# Fitting an antibody to a bacterial TusA protein

A surface that mixes acidic, basic and hydrophobic side chains poses a difficult chemical problem: a binder must cover the nonpolar groups without leaving the nearby charges stripped of water and unpaired. The site considered here, on a bacterial sulfurtransferase of the TusA family, spreads such a mixture over helix, strands and loops.

Target sequence: MKPKADHYLDLRGIIPPISLLKVTQMFREMKPNEILEILGRDPDTRTDMFKILPDFAYDLIVMEEMEQDASYRVQVKKRTDIRNK

Starting antibody Fv: VH: DVQLQESGPSLVKPSQTLSLTCSVTGDSVTRNQWSWIRKFPGNRLEYMGYVSSDGSTSYNPSLKSRISITRDTSKNQYYLDLNSVTTEDTATYYCANRRGNYWGQGTLVTVSA VL: DIVLTQSPATLSVTPGNSVSLSCRASQSIGQFLHWYQQKSHESPRLLIKYADDRLSGIPSRFRGRGRGTRFRLSINSVETEDFGMYFCQQVSKLIPTFGGGTKLEIK

Predicted starting complex, target first:
């Protein structure tokens, strides 16, 4: 069953530098325990977002590829981790 | 610092349930995704599954009918239950966070009559 | 499902020499590949995230590279503490899978 997200970003058709900026801005503004859903098509942006997000700060909830158009769907949940460095 | 320690029986009979405990110190069991991974004889690693911060689980499809990962927040522990074991389940079992940067020392479980 | 094939299965090297370990994925995984080291009687140790992102505290002689289906872990000037097993892991799916490993041993 698909979890409901608190925030949504559709990155399909958006160039990679802007996509990464949107992801980092949204993640910074999210409250603890909120879920961000990201829909995109560019596999390099998908990898790069995980490289730039602080990996101690989120849980990976969903990582899917859609058969019909090769798009991806990712959900990350922002942690309440007080050990942010 | 985060530390993980596995505990449980080292010998389990076929058809029984293999039950292991991972004790977590230095972090809350509710603040991370916590996993079980096993290493078979011959150095093959298998990711078994994990429990997320909200208690939801994700399991390796090859184990889905047999595996259960649960937690006890008051004890800061999480658990592996693997049902209906056979000798093919003989392995060293590790607890780890899902990212893989914290691991327990591993515990060998032998399934033998 | 995604199969990771590591080669060679065993790599013998004299300390001070450099080596390169290979991991090949059955389908493209972008850079969703991690590298682990496991020495005898120890737990796995994560070395490299996302193909080329070395973790803090890992010596600079370890370098990962690759994208798509072909990945390599390089160890420049191998030291005696580097001997052991090396595993690649795909993380493009929620449930990761591991390669079969490469044993790095003293020549």
């Amino acid at each position: 069953m698909k979890p409901k997200a608190d925030h949504y970003l559709d990155l399909r058709g958006i160039i990679p530098p802007i996509s990464l900026l949107k992801v980092t801005q949204m993640f910074r503004e999210m409250k603890p325990n909120e879920i961000l859903e990201i829909l995109g098509r560019d596999p390099d942006t998908r990898t790069d977002m995980f490289k730039i997000l602080p990996d101690f700060a989120y849980d990976l909830i969903v990582m899917e590829e859609m058969e019909q158009d090769a798009s991806y769907r990712v959900q990350v949940k922002k942690r309440t981790d007080i050990r942010n460095k | 610092d985060v530390q993980l320690q596995e505990s449980g029986p080292s010998l389990v009979k076929p058809s029984q349930t293999l039950s292991l405990t991972c004790s977590v110190t230095g972090d809350s069991v509710t603040r991370n995704q916590w996993s079980w991974i096993r290493k078979f004889p011959g150095n093959r690693l298998e990711y078994m599954g994990y429990v997320s911060s909200d208690g939801s689980t994700s399991y390796n499809p090859s184990l889905k009918s047999r595996i259960s990962i649960t937690r006890d927040t008051s004890k800061n522990q999480y658990y592996l239950d693997l049902n209906s074991v056979t000798t093919e389940d003989t392995a060293t079992y590790y607890c780890a966070n899902r990212r893989g940067n914290y691991w327990g020392q591993g515990t060998l479980v032998t399934v033998s009559a | 499902d995604i199969v990771l094939t590591q080669s060679p299965a065993t790599l013998s090297v004299t300390p001070g020499n450099s080596v390169s370990l290979s991991c090949r994925a059955s389908q493209s995984i972008g850079q969703f590949l991690h590298w682990y080291q496991q020495k005898s009687h120890e737990s796995p140790r994560l070395l490299i995230k996302y193909a080329d992102d070395r973790l803090s505290g890992i010596p600079s002689r370890f370098r990962g590279r690759g994208r798509g289906t072909r990945f390599r872990l390089s160890i420049n000037s191998v030291e005696t503490e580097d001997f052991g097993m090396y595993f690649c892991q795909q993380v493009s799916k929620l449930i990761p899978t591991f390669g079969g490993g490469t044993k790095l041993e003293i020549k």

Antibody residues carry the prefix HC (heavy chain) or LC (light chain), and unprefixed residues belong to the target. Numbering is sequential along each chain. Every structure, gain, loss and neutral result described here is a computational estimate, with no measurement behind it.

At the start, the light chain meets the helix bearing R46, T47, F50 and K51, while the heavy chain reaches D55, R79 and I82 in the loops. The chains share the strand that includes D59 and L60. This design is the first running best.

## Candidate 1

HC R99E with LC F32L/K93R gives a large predicted gain. HC R99 hydrogen-bonds to the backbone of D55 and Y58 but places a positive charge beside R79. Glutamate instead forms a salt bridge with R79 and lies against F56, which HC N101 and HC Y102 now also contact.

LC L32 keeps R46 and T47 but gives up F50 and M63. LC R93, although near the like charge of R46, pairs with E65, where the lysine had no steady partner. Better charge matching is a plausible cause, though no edit is isolated. All three carry forward.

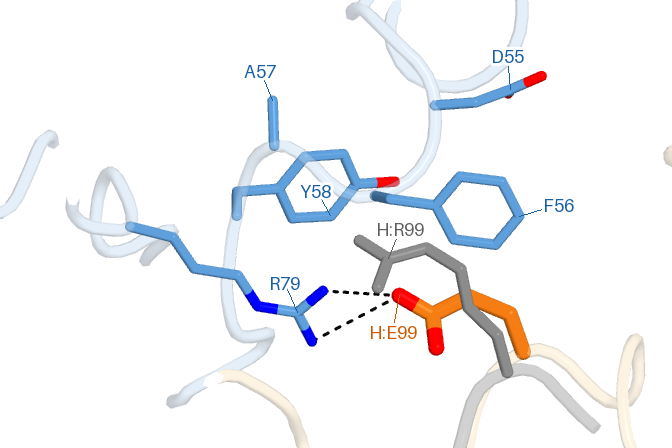
HC R99E beside D55, F56 and R79, with the old side chain gray, the new one orange and target residues blue. Each close-up shows one of several predicted models, with close polar atoms joined by dashes; the description keeps to bonds found in a majority of the models.

## Candidate 2

LC Q31Y/D52V scores far below the running best. Tyrosine still rests on T47 but loses the hydrogen bonds that LC Q31 makes to T47 and K51. Valine cannot keep the salt bridge to K51, and the pairing of LC K49 with D55 also disappears. LC D53 takes over as the partner of K51, apparently without making up the difference.

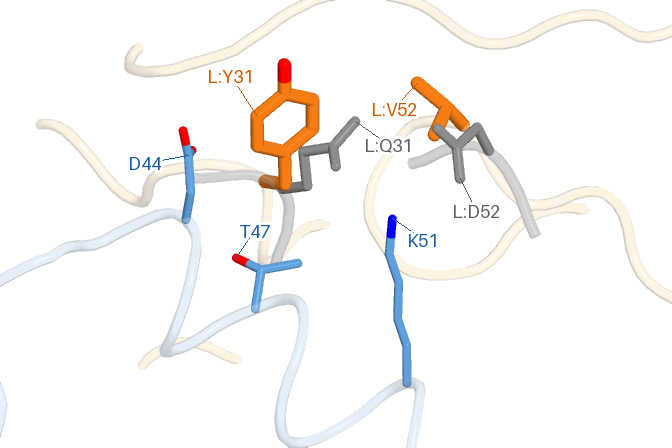
LC Q31Y/D52V near D44, T47 and K51.

## Candidate 3

HC R31Q with LC Y50L scores about level with the running best and is not kept. Glutamine loses the arginine's contacts with F56 and I82, but removes a positive charge near R79 and R83 and hydrogen-bonds to T80 and D81. The HC D27 salt bridge to R83 is lost, while LC L50 covers F50 and K51 as tyrosine does. These changes may roughly cancel.

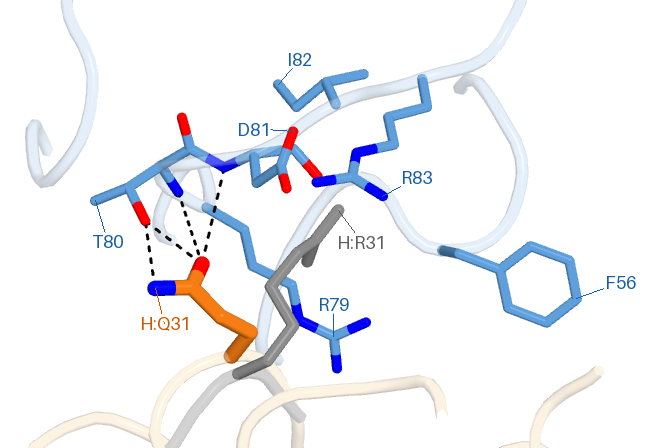
HC R31Q with F56 and the loop from R79 to R83.

## Candidate 4

A large predicted loss follows HC Q33E with LC Y50P. In the running best, HC Q33 lies against D59 and hydrogen-bonds to the L60 backbone, while LC Y50 covers F50 and K51. The variant cannot be placed reliably, so its contacts are unknown. Glutamate may repel D59, and proline may distort CDR-L2.

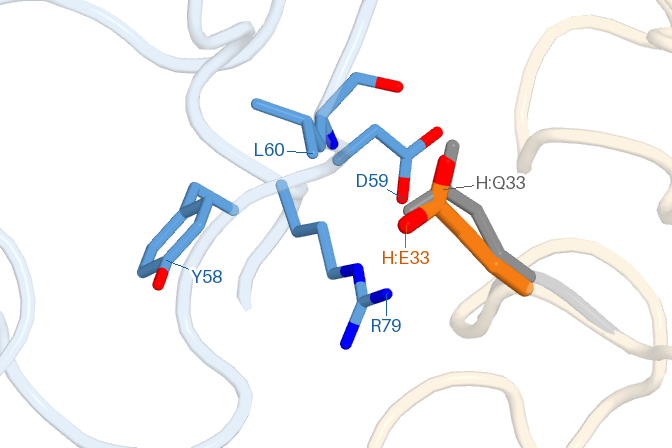
HC Q33E laid onto the earlier design's pose, near D59 and L60.

## Candidate 5

HC E99R/N101S is much less likely to bind, by the model. The restored arginine pairs with D55 but again sits close to R79. Serine loses the contact with F56, as does neighbouring HC Y102. This supports the value of an acid facing R79, although uncovering F56 may also contribute.

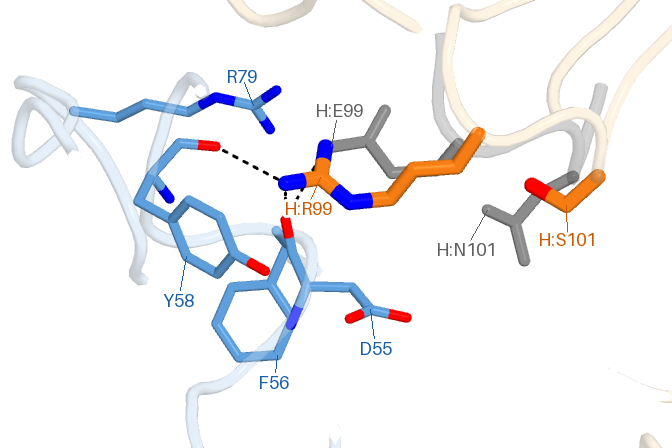
HC E99R/N101S beside D55, F56 and R79.

## Candidate 6

HC E99D with LC L94Q scores below the running best. Aspartate keeps the charge but is one methylene shorter and scarcely reaches F56 or R79. In CDR-L3, glutamine trades leucine's packing along L60 to M63 for hydrogen bonds to the backbone of I61 and M63. Either reduced reach or reduced hydrophobic cover could explain the loss.

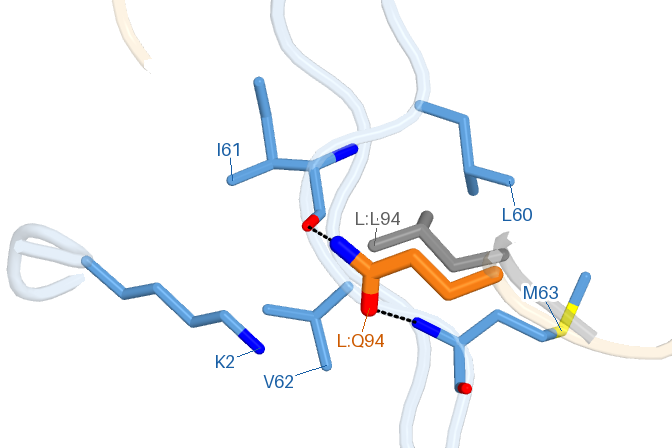
LC L94Q along the strand from L60 to M63.

## Candidate 7

HC S28V/R31S with LC L32N brings a large predicted loss. HC S28 only grazes I82, and valine finds no steady partner. HC S31 gives up the arginine's hydrogen bonds to the F56 and T80 backbone and most of its contact with I82. LC N32 hydrogen-bonds to T47 but leaves R46. Since glutamine at HC 31 appears in a neutral candidate, serine may be too short.

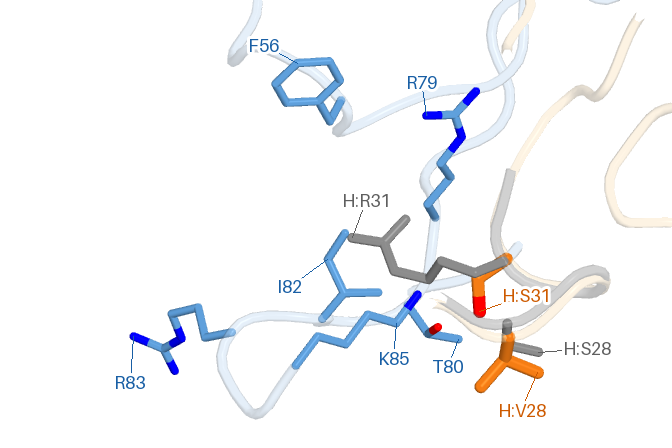
HC S28V/R31S near F56, R79, T80 and I82.

## Candidate 8

With HC Q33Y/D54Y, the design scores far below the running best. The edits remove the glutamine that bonds to the L60 backbone and the aspartate that pairs with K77. No dependable bound arrangement emerges, so crowding by the aromatic rings is only a possible explanation.

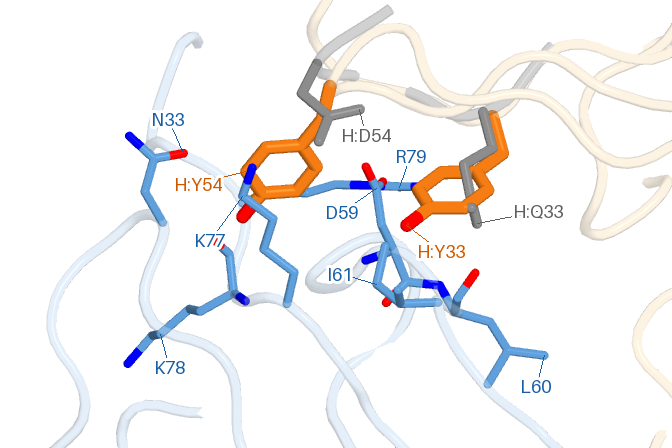
HC Q33Y/D54Y laid onto the earlier design's pose, near D59, L60 and K77.

## Candidate 9

HC S53I/E99W makes binding much less likely, by the model. Isoleucine loses the hydrogen bonds from HC S53 to D59. Tryptophan lies against F56 and Y58 and bonds to the Y58 backbone, but cannot balance the charge of R79. The added packing, including new light-chain contacts with F50 and D55, seems a poor exchange for these polar pairs.

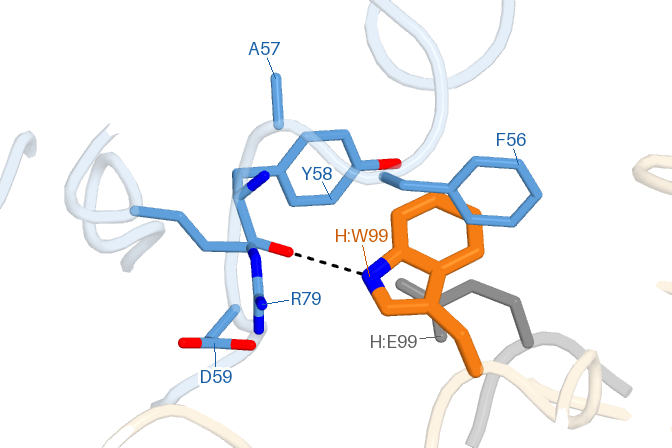
HC E99W among F56, Y58 and R79.

## Candidate 10

HC S58T/N101F yields a predicted gain. Neither serine nor threonine at HC 58 steadily contacts the target. In CDR-H3, HC N101 touches F56, whereas phenylalanine covers both D55 and F56. A broad nonpolar face beside an aromatic target residue is the likelier explanation, though an indirect effect of threonine remains possible. Both edits join the running best.

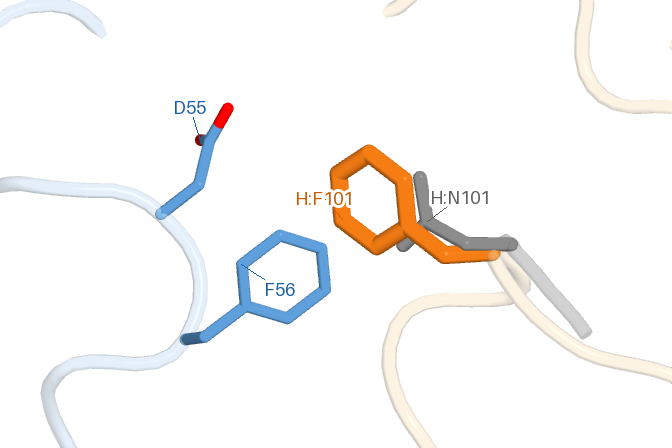
HC N101F beside D55 and F56.

## Candidate 11

HC Q33W with LC R93N scores far below the running best. The edits remove the glutamine bonded to L60 and the arginine paired with E65, and the modelled complex is too uncertain to show what replaces those contacts. Tryptophan may be too bulky beside the strand, and neutral asparagine cannot form a salt bridge.

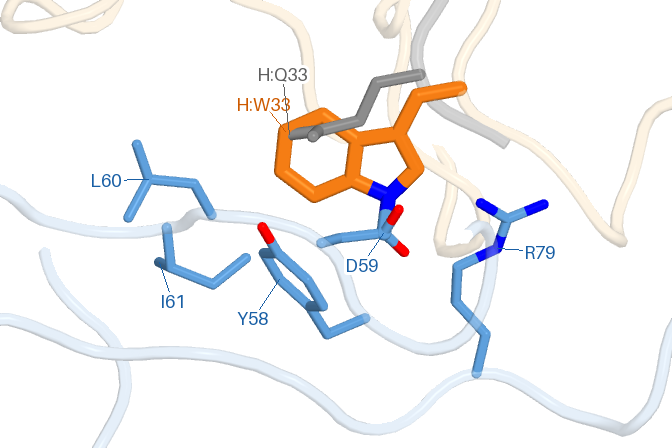
HC Q33W near D59, L60 and I61.

## Candidate 12

For HC D54V with LC S92Q, the result is a large predicted loss. HC D54 now only brushes K77, as does valine. LC S92 lightly contacts R46 and M63, while glutamine hydrogen-bonds to R46 and E65. Nearby, LC L32 shifts from T47 to F50, and LC L94 loses V62. The new bonds may come at the expense of packing, but the contacts do not clearly explain so large a loss.

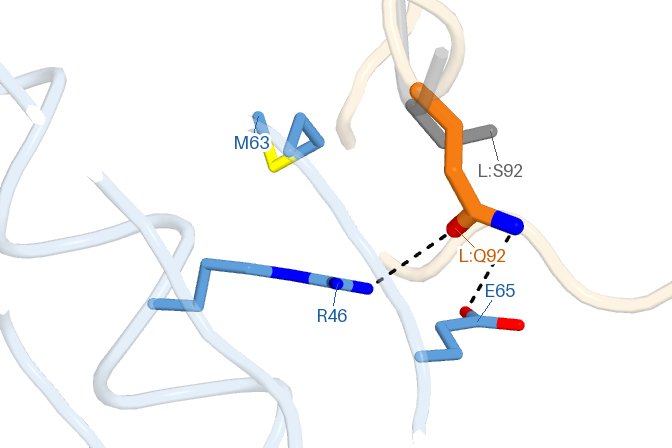
LC S92Q with R46, M63 and E65.

## Candidate 13

HC Q33H/Y102W is far less likely to bind, by the model. Histidine loses the hydrogen bond to L60 and hardly meets D59, while HC R98 also leaves L60. Tryptophan contacts F56 as tyrosine does, which points to the loosened strand contact as the more probable cause. A new salt bridge from HC R31 to D81 does not rescue the candidate.

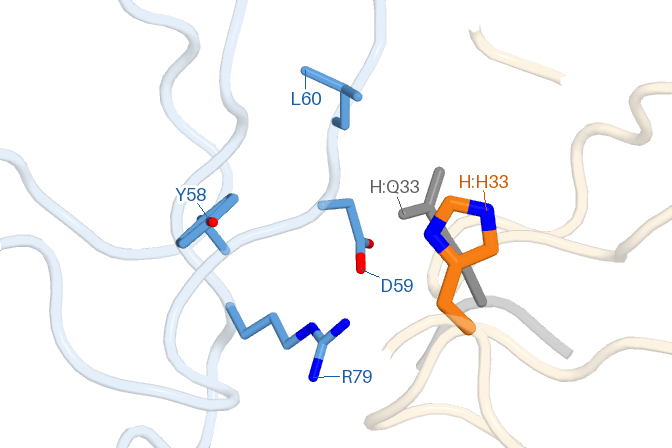
HC Q33H near D59, L60 and R79.

## Candidate 14

HC N32G/Y50F scores above the running best. Glycine gives up the asparagine's hydrogen bond and packing with R79, but neighbouring HC R31 now lies against R79 and bonds to the F56 backbone. Either ring at HC 50 only skims L60. Glycine may let CDR-H1 settle more favorably, although the two effects are not separated. Both edits are kept.

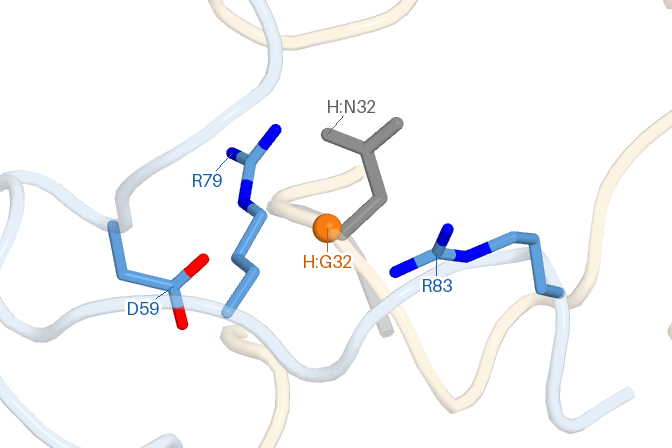
HC N32G near D59, R79 and R83.

## Candidate 15

HC N97H with LC S92Y produces no clear predicted change. Histidine turns a marginal contact with F56 into packing. Tyrosine lies against R46 and E65 and hydrogen-bonds to both, where serine hardly engages the target. The cost of removing water from these polar groups may offset the new contacts. Neither edit is kept.

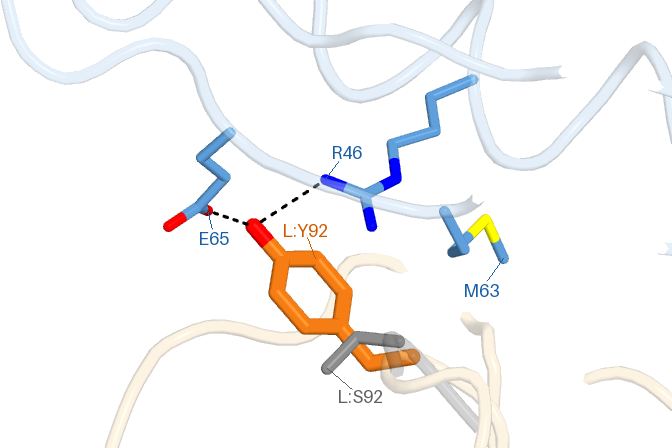
LC S92Y beside R46, M63 and E65.

## The resulting design

Candidate 14 is the best overall and scores far above the start. It carries HC N32G/Y50F/S58T/R99E/N101F and LC F32L/K93R, and its interface is predicted with confidence.

Final sequence: VH: DVQLQESGPSLVKPSQTLSLTCSVTGDSVTRGQWSWIRKFPGNRLEYMGFVSSDGSTTYNPSLKSRISITRDTSKNQYYLDLNSVTTEDTATYYCANREGFYWGQGTLVTVSA VL: DIVLTQSPATLSVTPGNSVSLSCRASQSIGQLLHWYQQKSHESPRLLIKYADDRLSGIPSRFRGRGRGTRFRLSINSVETEDFGMYFCQQVSRLIPTFGGGTKLEIK

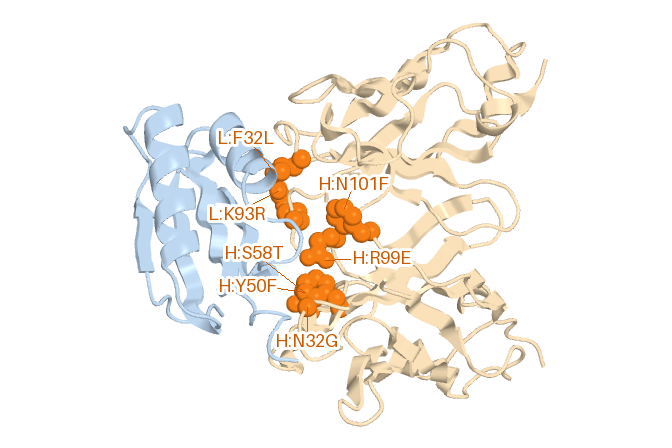
The whole final complex, with the target pale blue, the binder pale orange and side chains that differ from the start as orange spheres.

## What this target wants

Because the edits come in groups, preferences at single positions are inferences. The predictions favor opposite charges with enough reach, notably HC E99 for R79 and LC R93 for E65. Further pairs join HC D54 to K77, LC K49 to D55, LC D52 to K51 and LC R67 to D44.

They also favor aromatic cover for F56 from HC F101 and HC Y102, leucine at LC 94 along the strand, and nonpolar packing on the helix from LC 32 and LC 50. Hydrogen bonds come from glutamine at HC 33 and LC 31, a small hydroxyl at HC 53, and a long polar side chain at HC 31.

The predictions argue against replacing HC Q33, since every candidate that does so scores far lower. They also disfavor a basic, shorter or aromatic residue at HC 99, and the exchange of established polar pairs for hydrophobic bulk.